# Fitting a minibinder to a START-like domain

A surface that mixes hydrophobic and acidic side chains poses a double problem: a binder must cover the nonpolar groups without cutting the charged ones off from water or a polar partner. The site on this START-like domain-containing protein from Flavobacteriales was such a surface, with tryptophans on its strands, leucine and methionine on a helix, and glutamates and aspartates close by.

Target sequence: MIVMVKFELEYPVKSSVKVLYDSLIDSSKLTEWFCDEITLYDNGKKMEFFWEGSGQLASIVGKKDKQFIRFQWDDDEDDTYFEMRIQIDEITNDVALLITDFAEEDEVEESKMLWDNQIRDLFITLGA

Starting minibinder, 65 residues: NPMEERYAKVRDMLARGDPAAPAIVRALAERRFGGKSPVALMYAAQGNFVPLLSLITKRYRREQQ

A model of the two together, with the target as the first chain:
Amino acid sequence: MIVMVKFELEYPVKSSVKVLYDSLIDSSKLTEWFCDEITLYDNGKKMEFFWEGSGQLASIVGKKDKQFIRFQWDDDEDDTYFEMRIQIDEITNDVALLITDFAEEDEVEESKMLWDNQIRDLFITLGA
Amino acid sequence: NPMEERYAKVRDMLARGDPAAPAIVRALAERRFGGKSPVALMYAAQGNFVPLLSLITKRYRREQQ
């Protein structure tokens, strides 16, 4: 019996909200840190992300300008997604990137390590 | 269990830096995931074969239930 578990990660980032959000939604920016290549479908409502020539299709299932974008892998169950959300501390004005994702219970640790690697690459592209 | 023994051997090869290990892990990943796991694809693209082998091992064990 396999259980999908929701987990959340928080990454402080030194970037403006606009620059950060552009890196999360723009296919040309996503290929700088998230994957090798993207093909757009359905007027940009679907993105196929490629790693070493292997593609994985995802649907954009929600977004709000300068706040978040949410994806769902087309091959996965309908109840799961991954989300990248921008949060601003009201006191310090510090910007954070919140990741919400799902993984099988025994694979959560690997998924967290993968996100650490991906976000490290994002921060390099941002100059953060 | 022959598969567990194979995975342990490959894990040891990775720890020693054996140059044959990455290709073996990639082949094992293709067999287990068939290119249908974004996490596995990302780890392979990054050259992170230790965590990739961990995923392969966990998927195999799950299928034995």
């Amino acid at each position: 019996m396999i259980v999908m578990v929701k987990f959340e990660l928080e990454y402080p980032v030194k970037s403006s909200v606009k620059v950060l959000y552009d890196s999360l939604i723009d296919s040309s920016k996503l290929t700088e840190w998230f994957c090798d290549e993207i093909t757009l479908y359905d007027n940009g409502k679907k993105m196929e992300f490629f790693w070493e020539g292997s593609g994985q299709l995802a649907s954009i299932v929600g977004k709000k300008d300068k706040q978040f974008i949410r994806f769902q892998w087309d091959d996965d169950e309908d109840d799961t997604y991954f989300e990248m959300r921008i949060q601003i501390d009201e006191i310090t004005n510090d910007v954070a990137l919140l990741i919400t994702d799902f993984a099988e219970e025994d694979e959560v640790e690997e998924s967290k390590m993968l996100w650490d690697n991906q976000i490290r690459d994002l921060f390099i592209t941002l100059g953060a | 269990n022959p598969m567990e023994e194979r995975y342990a051997k490959v894990r040891d090869m990775l720890a020693r830096g054996d140059p044959a290990a990455p290709a073996i892990v990639r082949a094992l990943a293709e067999r287990r995931f068939g290119g249908k796991s974004p996490v596995a694809l990302m780890y392979a693209a990054q050259g992170n074969f230790v965590p990739l082998l961990s995923l392969i091992t966990k998927r195999y064990r799950r299928e034995q239930q």

All structures and verdicts on binding here came from computation, not experiment.

In the starting design, binder helix 3 lay across target Trp51, Gln56 and Leu114, while helix 4 faced the target's acidic stretch of Glu104, Asp106, Glu107 and Glu110. Each mutant was made from the running best and compared with it.

## The hydrophobic patch and its polar border

The mutation M42Q changed a methionine on binder helix 3 that had rested against target Phe34, Trp51, Leu114 and Gln118. By the model, this mutant was far less likely to bind, and the starting design remained the running best. No reliable bound arrangement emerged. Glutamine is about as long as methionine but ends in a polar amide, which this version of the interface apparently could not accommodate.

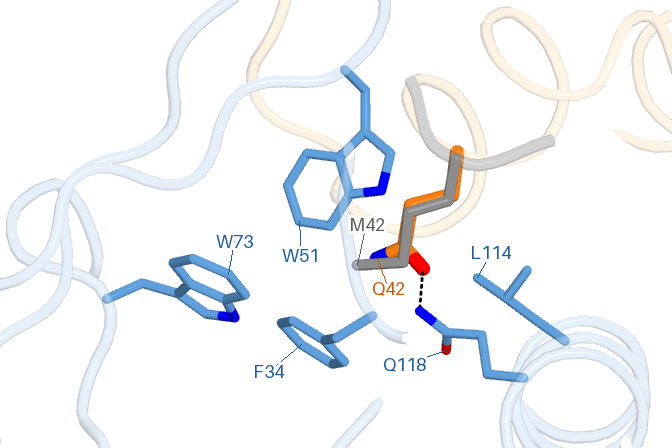
M42Q is shown with the old side chain in gray, the new one in orange, and target Phe34, Trp51, Trp73, Leu114 and Gln118 in blue. Here and below, any dashes link polar atoms that lie close in one sampled model; the text counts only contacts that most of the models share.

On binder helix 4, S54N replaced a serine that had hydrogen-bonded to target Glu110. The model judged the mutant more likely to bind, and it became the running best. Asn54 kept the bond, perhaps at a more comfortable reach, and contacts shifted elsewhere. Binder Gln46 gained a hydrogen bond to the backbone of target Leu114 as binder Tyr43 lost its own, and binder Met42 drew away from target Phe34.

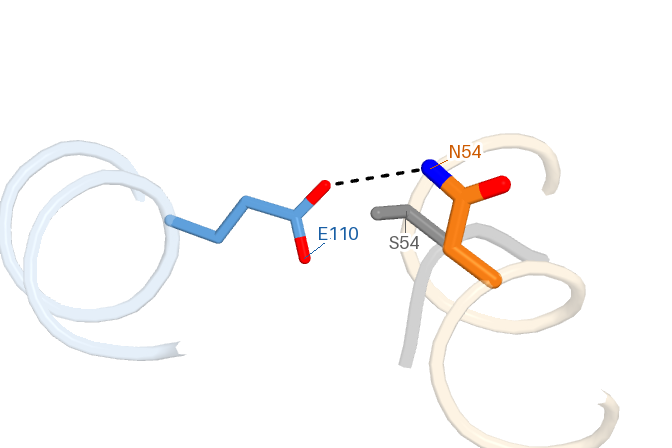
S54N is shown beside target Glu110.

## The flanks of the patch

G35Q, A45N and R59Y came together. Binder Gly35 had made a backbone hydrogen bond to target Gln56, Ala45 had sat against target Trp51 and Glu52, and Arg59 had formed salt bridges with target Glu104 and Glu107. Binding became much less likely in the model, and the mutant was dropped. It could not be placed with confidence. A stiffer loop, crowding at position 45 or lost charge pairing could each have been responsible.

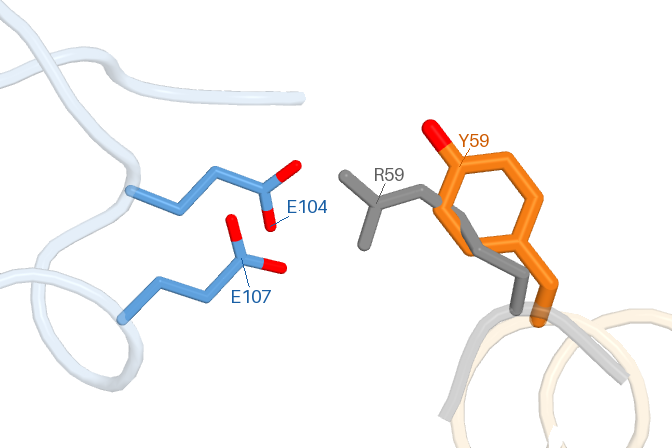
R59Y is shown near target Glu104 and Glu107, with the mutant laid onto the earlier design's pose.

Another mutant combined S37Y, A45K and R62K. Binder Ser37 had only grazed target Gln56, Ala45 had met target Trp51 and Glu52, and Arg62 had touched target Ile2 and paired with target Glu104. This combination was predicted to be far less likely to bind and was set aside, with no dependable complex to inspect. As in the previous mutant, Ala45 had been enlarged, which suggested limited room beside the tryptophan, although neither mutant isolated that change.

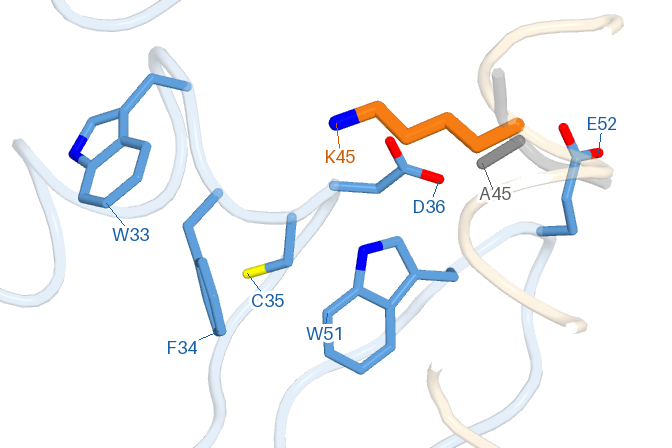
A45K is shown with target Trp51, Glu52 and the segment from Trp33 to Asp36.

P51L and T57I both lay on binder helix 4, where Pro51 had leaned on target Glu110 and Thr57 had made no lasting target contact. The model rated the pair much less likely to bind, so the running best stood. The binding geometry was uncertain. Replacing proline alters the backbone as well as the side chain and may have disturbed the helix, but a cost from T57I could not be excluded.

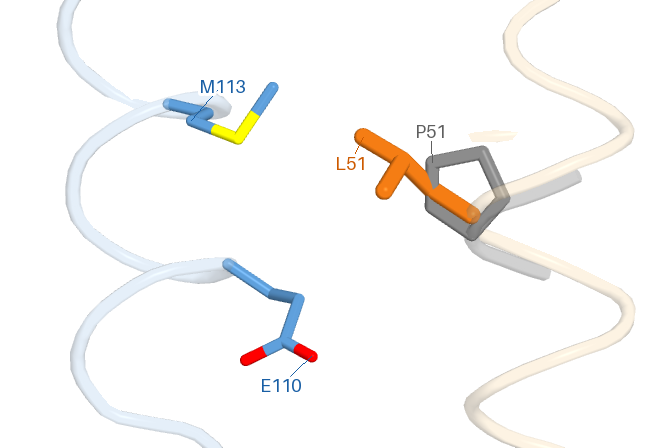
P51L is shown with target Glu110 and Met113.

R26I, Y43D and R62H were spread over three binder helices. Arg26 had formed a salt bridge with target Glu52, Tyr43 had covered target Leu114 and hydrogen-bonded to the backbone of target Glu110, and Arg62 had contacted target Ile2 and Glu104. The result was far less likely to bind, by the model, and was discarded. No convincing pose was found. Every mutation made the binder more negative opposite an acidic surface, and Y43D also removed a ring from a hydrophobic contact, so several causes were plausible.

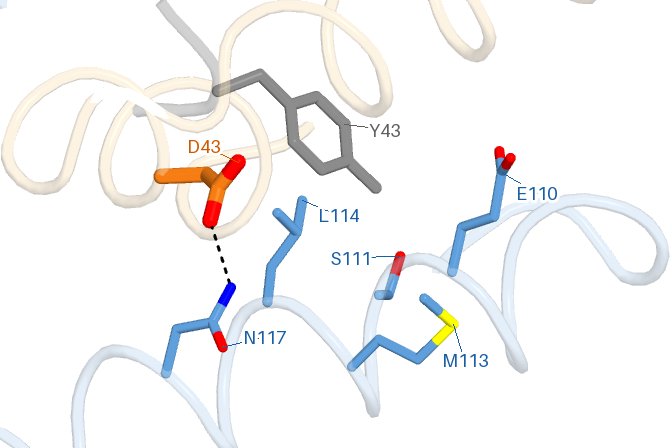
Y43D is shown against target Glu110, Ser111, Met113, Leu114 and Asn117.

## The acidic loop

K58A shortened a lysine on binder helix 4 that had formed salt bridges with target Glu104, Asp106 and Glu107. This mutant came out more likely to bind in the model and became the running best. Ala58 simply touched target Asp106. Meanwhile, binder Met42 regained contact with target Phe34, and binder Tyr43 recovered its hydrogen bond to the backbone of target Leu114. Exposed salt bridges often barely repay the cost of desolvating and ordering a lysine, and the small, helix-favoring alanine may have let helix 3 settle better.

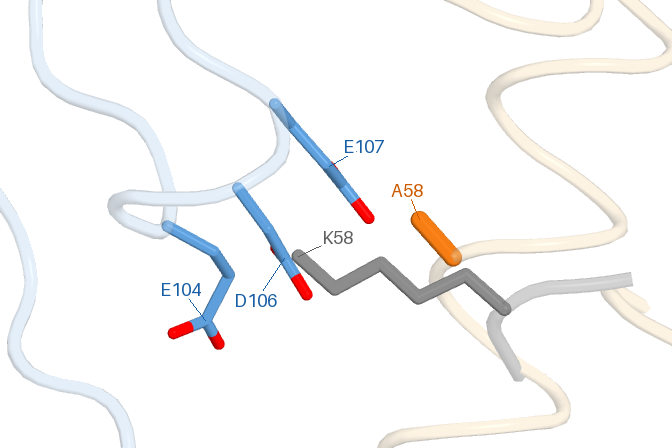
K58A is shown facing target Glu104, Asp106 and Glu107.

## The central contacts and the outer surface

A20R, M42Q and Y43F were introduced together. Binder Ala20 had no persistent target contact, Met42 lay among target Phe34, Trp51, Leu114 and Gln118, and Tyr43 rested on target Glu110 and Leu114, hydrogen-bonding to their backbones. By the model, the mutant was more likely to bind, and all three mutations were carried forward.

Binder Gln42 stayed against target Trp51 and Leu114 and hydrogen-bonded to target Gln118. Phe43 gave up the tyrosine's hydrogen bonds but extended its packing to target Met113, which binder Pro51 now also touched. Arg20 stayed clear of the target. Since M42Q alone had been strongly disfavored, its effect evidently depended on context. The adjacent phenylalanine may have helped seat the amide, but S54N, K58A and A20R were also new since that attempt.

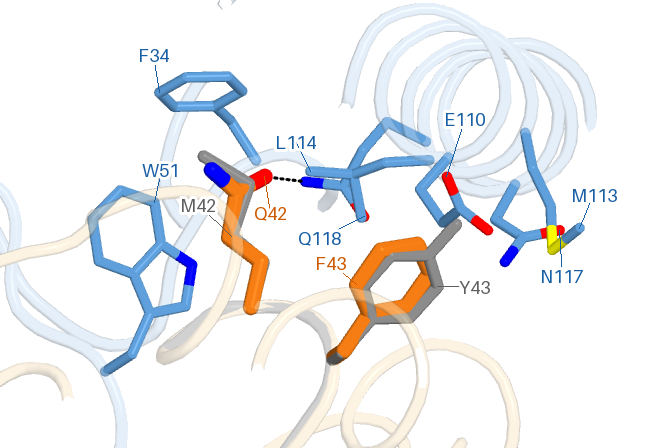
M42Q and Y43F are shown among target Phe34, Trp51, Glu110, Met113, Leu114, Asn117 and Gln118.

K9E and R31E reversed the charges of binder Lys9 on helix 1 and Arg31 on helix 2, neither of which had steadily touched the target. The predicted likelihood of binding rose, making this the running best. The glutamates also stayed out of the interface, so the contacts did not explain the gain.

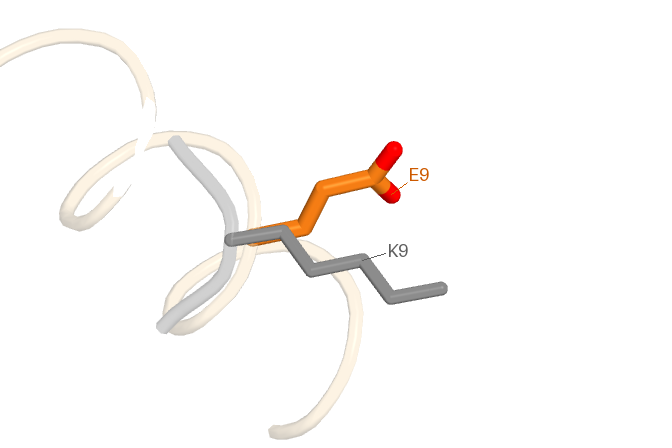
K9E is shown with no target residue near enough to be drawn.

Q42L exchanged the binder glutamine that had lain against target Trp51 and Leu114 and hydrogen-bonded to target Gln118. The model found this mutant far less likely to bind, and glutamine stayed. Leu42 touched the same residues but could not make the hydrogen bond. Because methionine had served earlier without that bond, leucine's branched shape probably mattered as well.

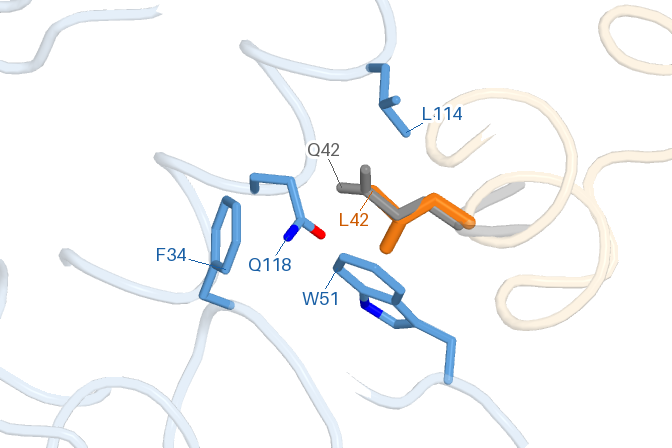
Q42L is shown with target Phe34, Trp51, Leu114 and Gln118.

Q42F altered the same glutamine, with its contacts to target Trp51, Leu114 and Gln118, while N54R replaced the binder asparagine bonded to target Glu110. Together they made binding much less likely in the model, and neither was kept. The prediction gave no trustworthy complex. Both new side chains were larger, so crowding at either position was a reasonable suspicion.

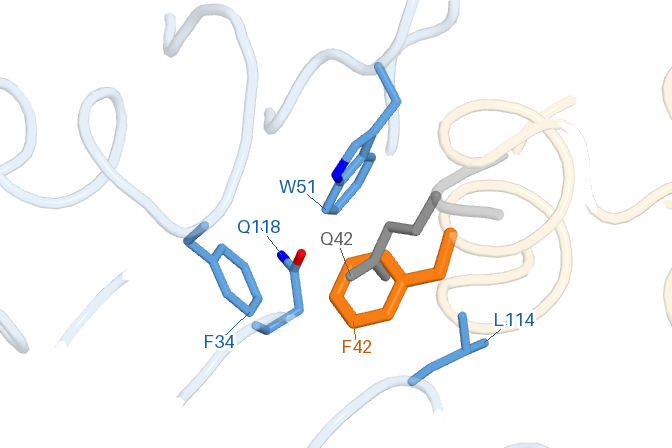
Q42F is shown amid target Phe34, Trp51, Leu114 and Gln118.

## Along the target helix

F43K substituted lysine for the binder ring that had covered target Glu110, Met113 and Leu114. Computed to be far less likely to bind, the mutant left the running best unchanged. Its position on the target was unresolved. Lysine might have paired with the glutamate, but a flexible, charged chain was probably a poor cover for the methionine and leucine.

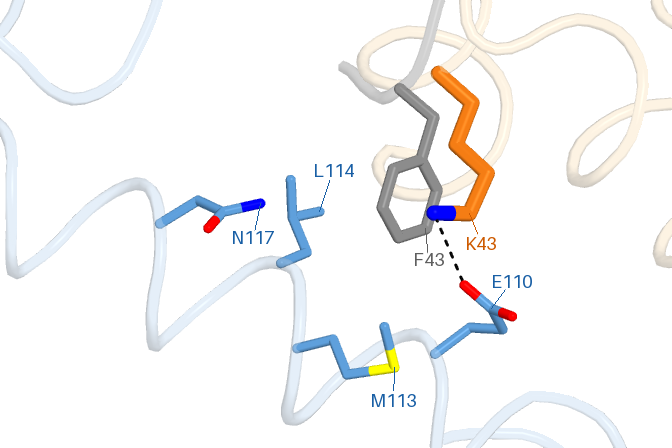
F43K is shown beside target Glu110, Met113, Leu114 and Asn117.

P51F, L55H and R62K ran along binder helix 4. Pro51 had touched target Met113, Leu55 had lain on target Glu107 and Glu110, and Arg62 had rested on target Glu104 and formed salt bridges with target Asp106 and Glu107. The model made this mutant much less likely to bind, and it was not retained. Phe51 still met the methionine, but His55 only brushed target Glu107, and Lys62 paired with target Glu104 alone. Binder Phe43 also lost target Met113, and binder Gln46 lost its bond to target Gln118, suggesting that the disturbance had spread to helix 3.

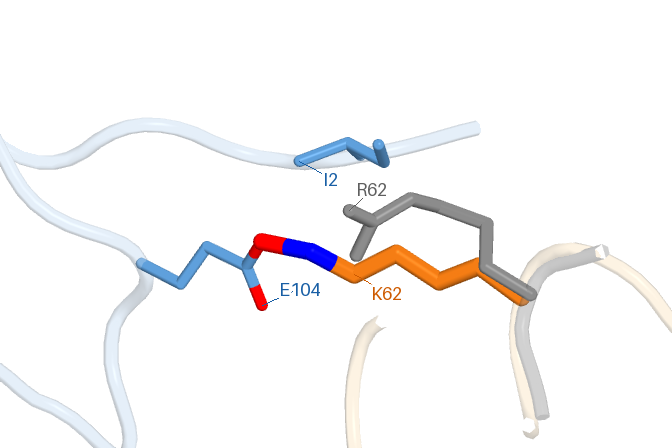
R62K is shown near target Ile2 and Glu104, with the old binder laid onto the new pose.

F43L was paired with A58K. Binder Phe43 had spanned target Glu110, Met113 and Leu114, and Ala58 had touched target Asp106. The modelled likelihood of binding fell steeply, and the running best held. Leu43 reached only target Leu114. Lys58 bonded to the backbone of target Asp106 and paired with target Glu110, and binder Arg59 and Arg62 gained salt bridges. However, binder Leu41 left target Trp51, and binder Gln46 and Asn54 lost hydrogen bonds. Added charge pairing apparently did not make up for a poorer central fit, in keeping with the K58A result.

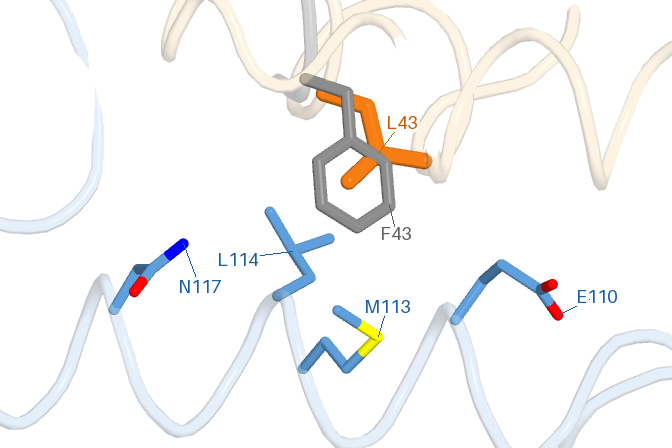
F43L is shown against target Glu110, Met113, Leu114 and Asn117.

## Against the target strands

K36E, L41F and L55I formed the next mutant. Binder Lys36 had skimmed target Gln56 and Asp75, Leu41 had nestled against target Trp51, Ser54 and Gln56, and Leu55 had contacted target Glu107 and Glu110. It was far less likely to bind, according to the model, and was dropped. Glu36 made only a glancing contact with target Asp75, and Ile55 kept the leucine's partners, but Phe41 no longer met target Trp51. Although new contacts appeared elsewhere, binder Gln46 and Asn54 lost their hydrogen bonds to the target. The bulkier ring may have shifted the binder, though its effect was not isolated.

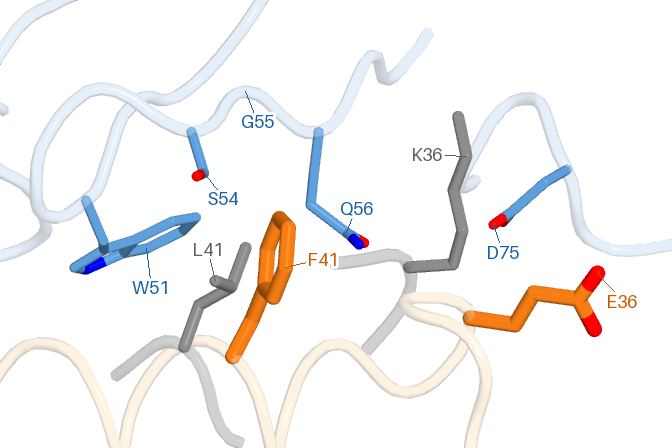
L41F and K36E are shown with target Trp51, Ser54, Gly55, Gln56 and Asp75.

Q42V put valine in place of binder Gln42, which had bridged from target Trp51 and Leu114 to a hydrogen bond with target Gln118. Binding was much less likely by the model, so glutamine was retained. Val42 kept the hydrophobic contacts but fell short of target Gln118. Its short, branched side chain, which is also less suited to a helix, probably could not fill a role that methionine and glutamine had each played.

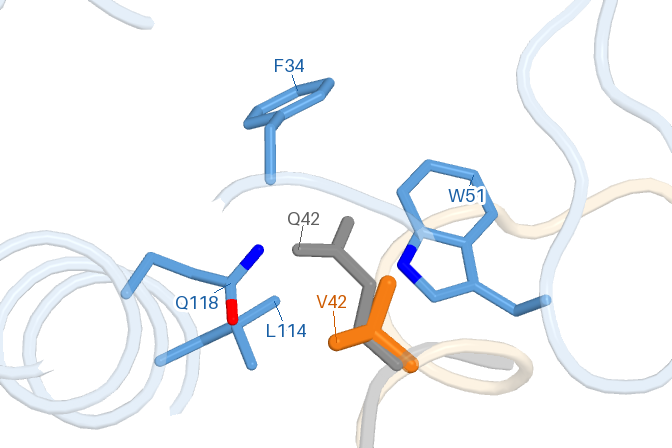
Q42V is shown near target Phe34, Trp51, Leu114 and Gln118.

## The interface as a whole

The overall best design carried K9E, A20R, R31E, M42Q, Y43F, S54N and K58A. By the model, it was far more likely to bind than the starting design, and its interface was predicted with confidence.

Final sequence: NPMEERYAEVRDMLARGDPRAPAIVRALAEERFGGKSPVALQFAAQGNFVPLLNLITARYRREQQ

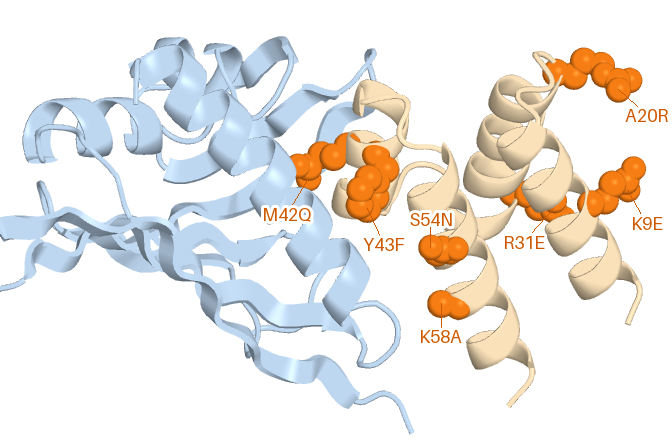
The final complex is shown with the target in pale blue, the binder in pale orange, and side chains that differ from the start as orange spheres.

The predictions favored a binder whose helix 3 fitted closely over target Trp51, Met113 and Leu114. Binder position 43 suited an aromatic ring, phenylalanine in the best design. Position 42 suited a long, unbranched side chain: methionine at first, and glutamine only in the later background that included Phe43. Around them, the favored designs kept binder Leu41 and a small Ala45 against target Trp51, with binder Gln46 hydrogen-bonded to target Asn117 and Gln118.

At the acidic margins, the predictions favored binder Asn54 beside target Glu110 and alanine over lysine at position 58. Binder Pro51 and Leu55 supplied packing and Arg26 and Arg62 supplied outlying salt bridges, although these were only ever changed in combination. The clearest things to avoid were branched side chains at position 42 and a charge at 43, with weaker evidence against added bulk at 41 and 45. Extra salt bridges did not improve predicted binding when they came with a loss of central packing and hydrogen bonds.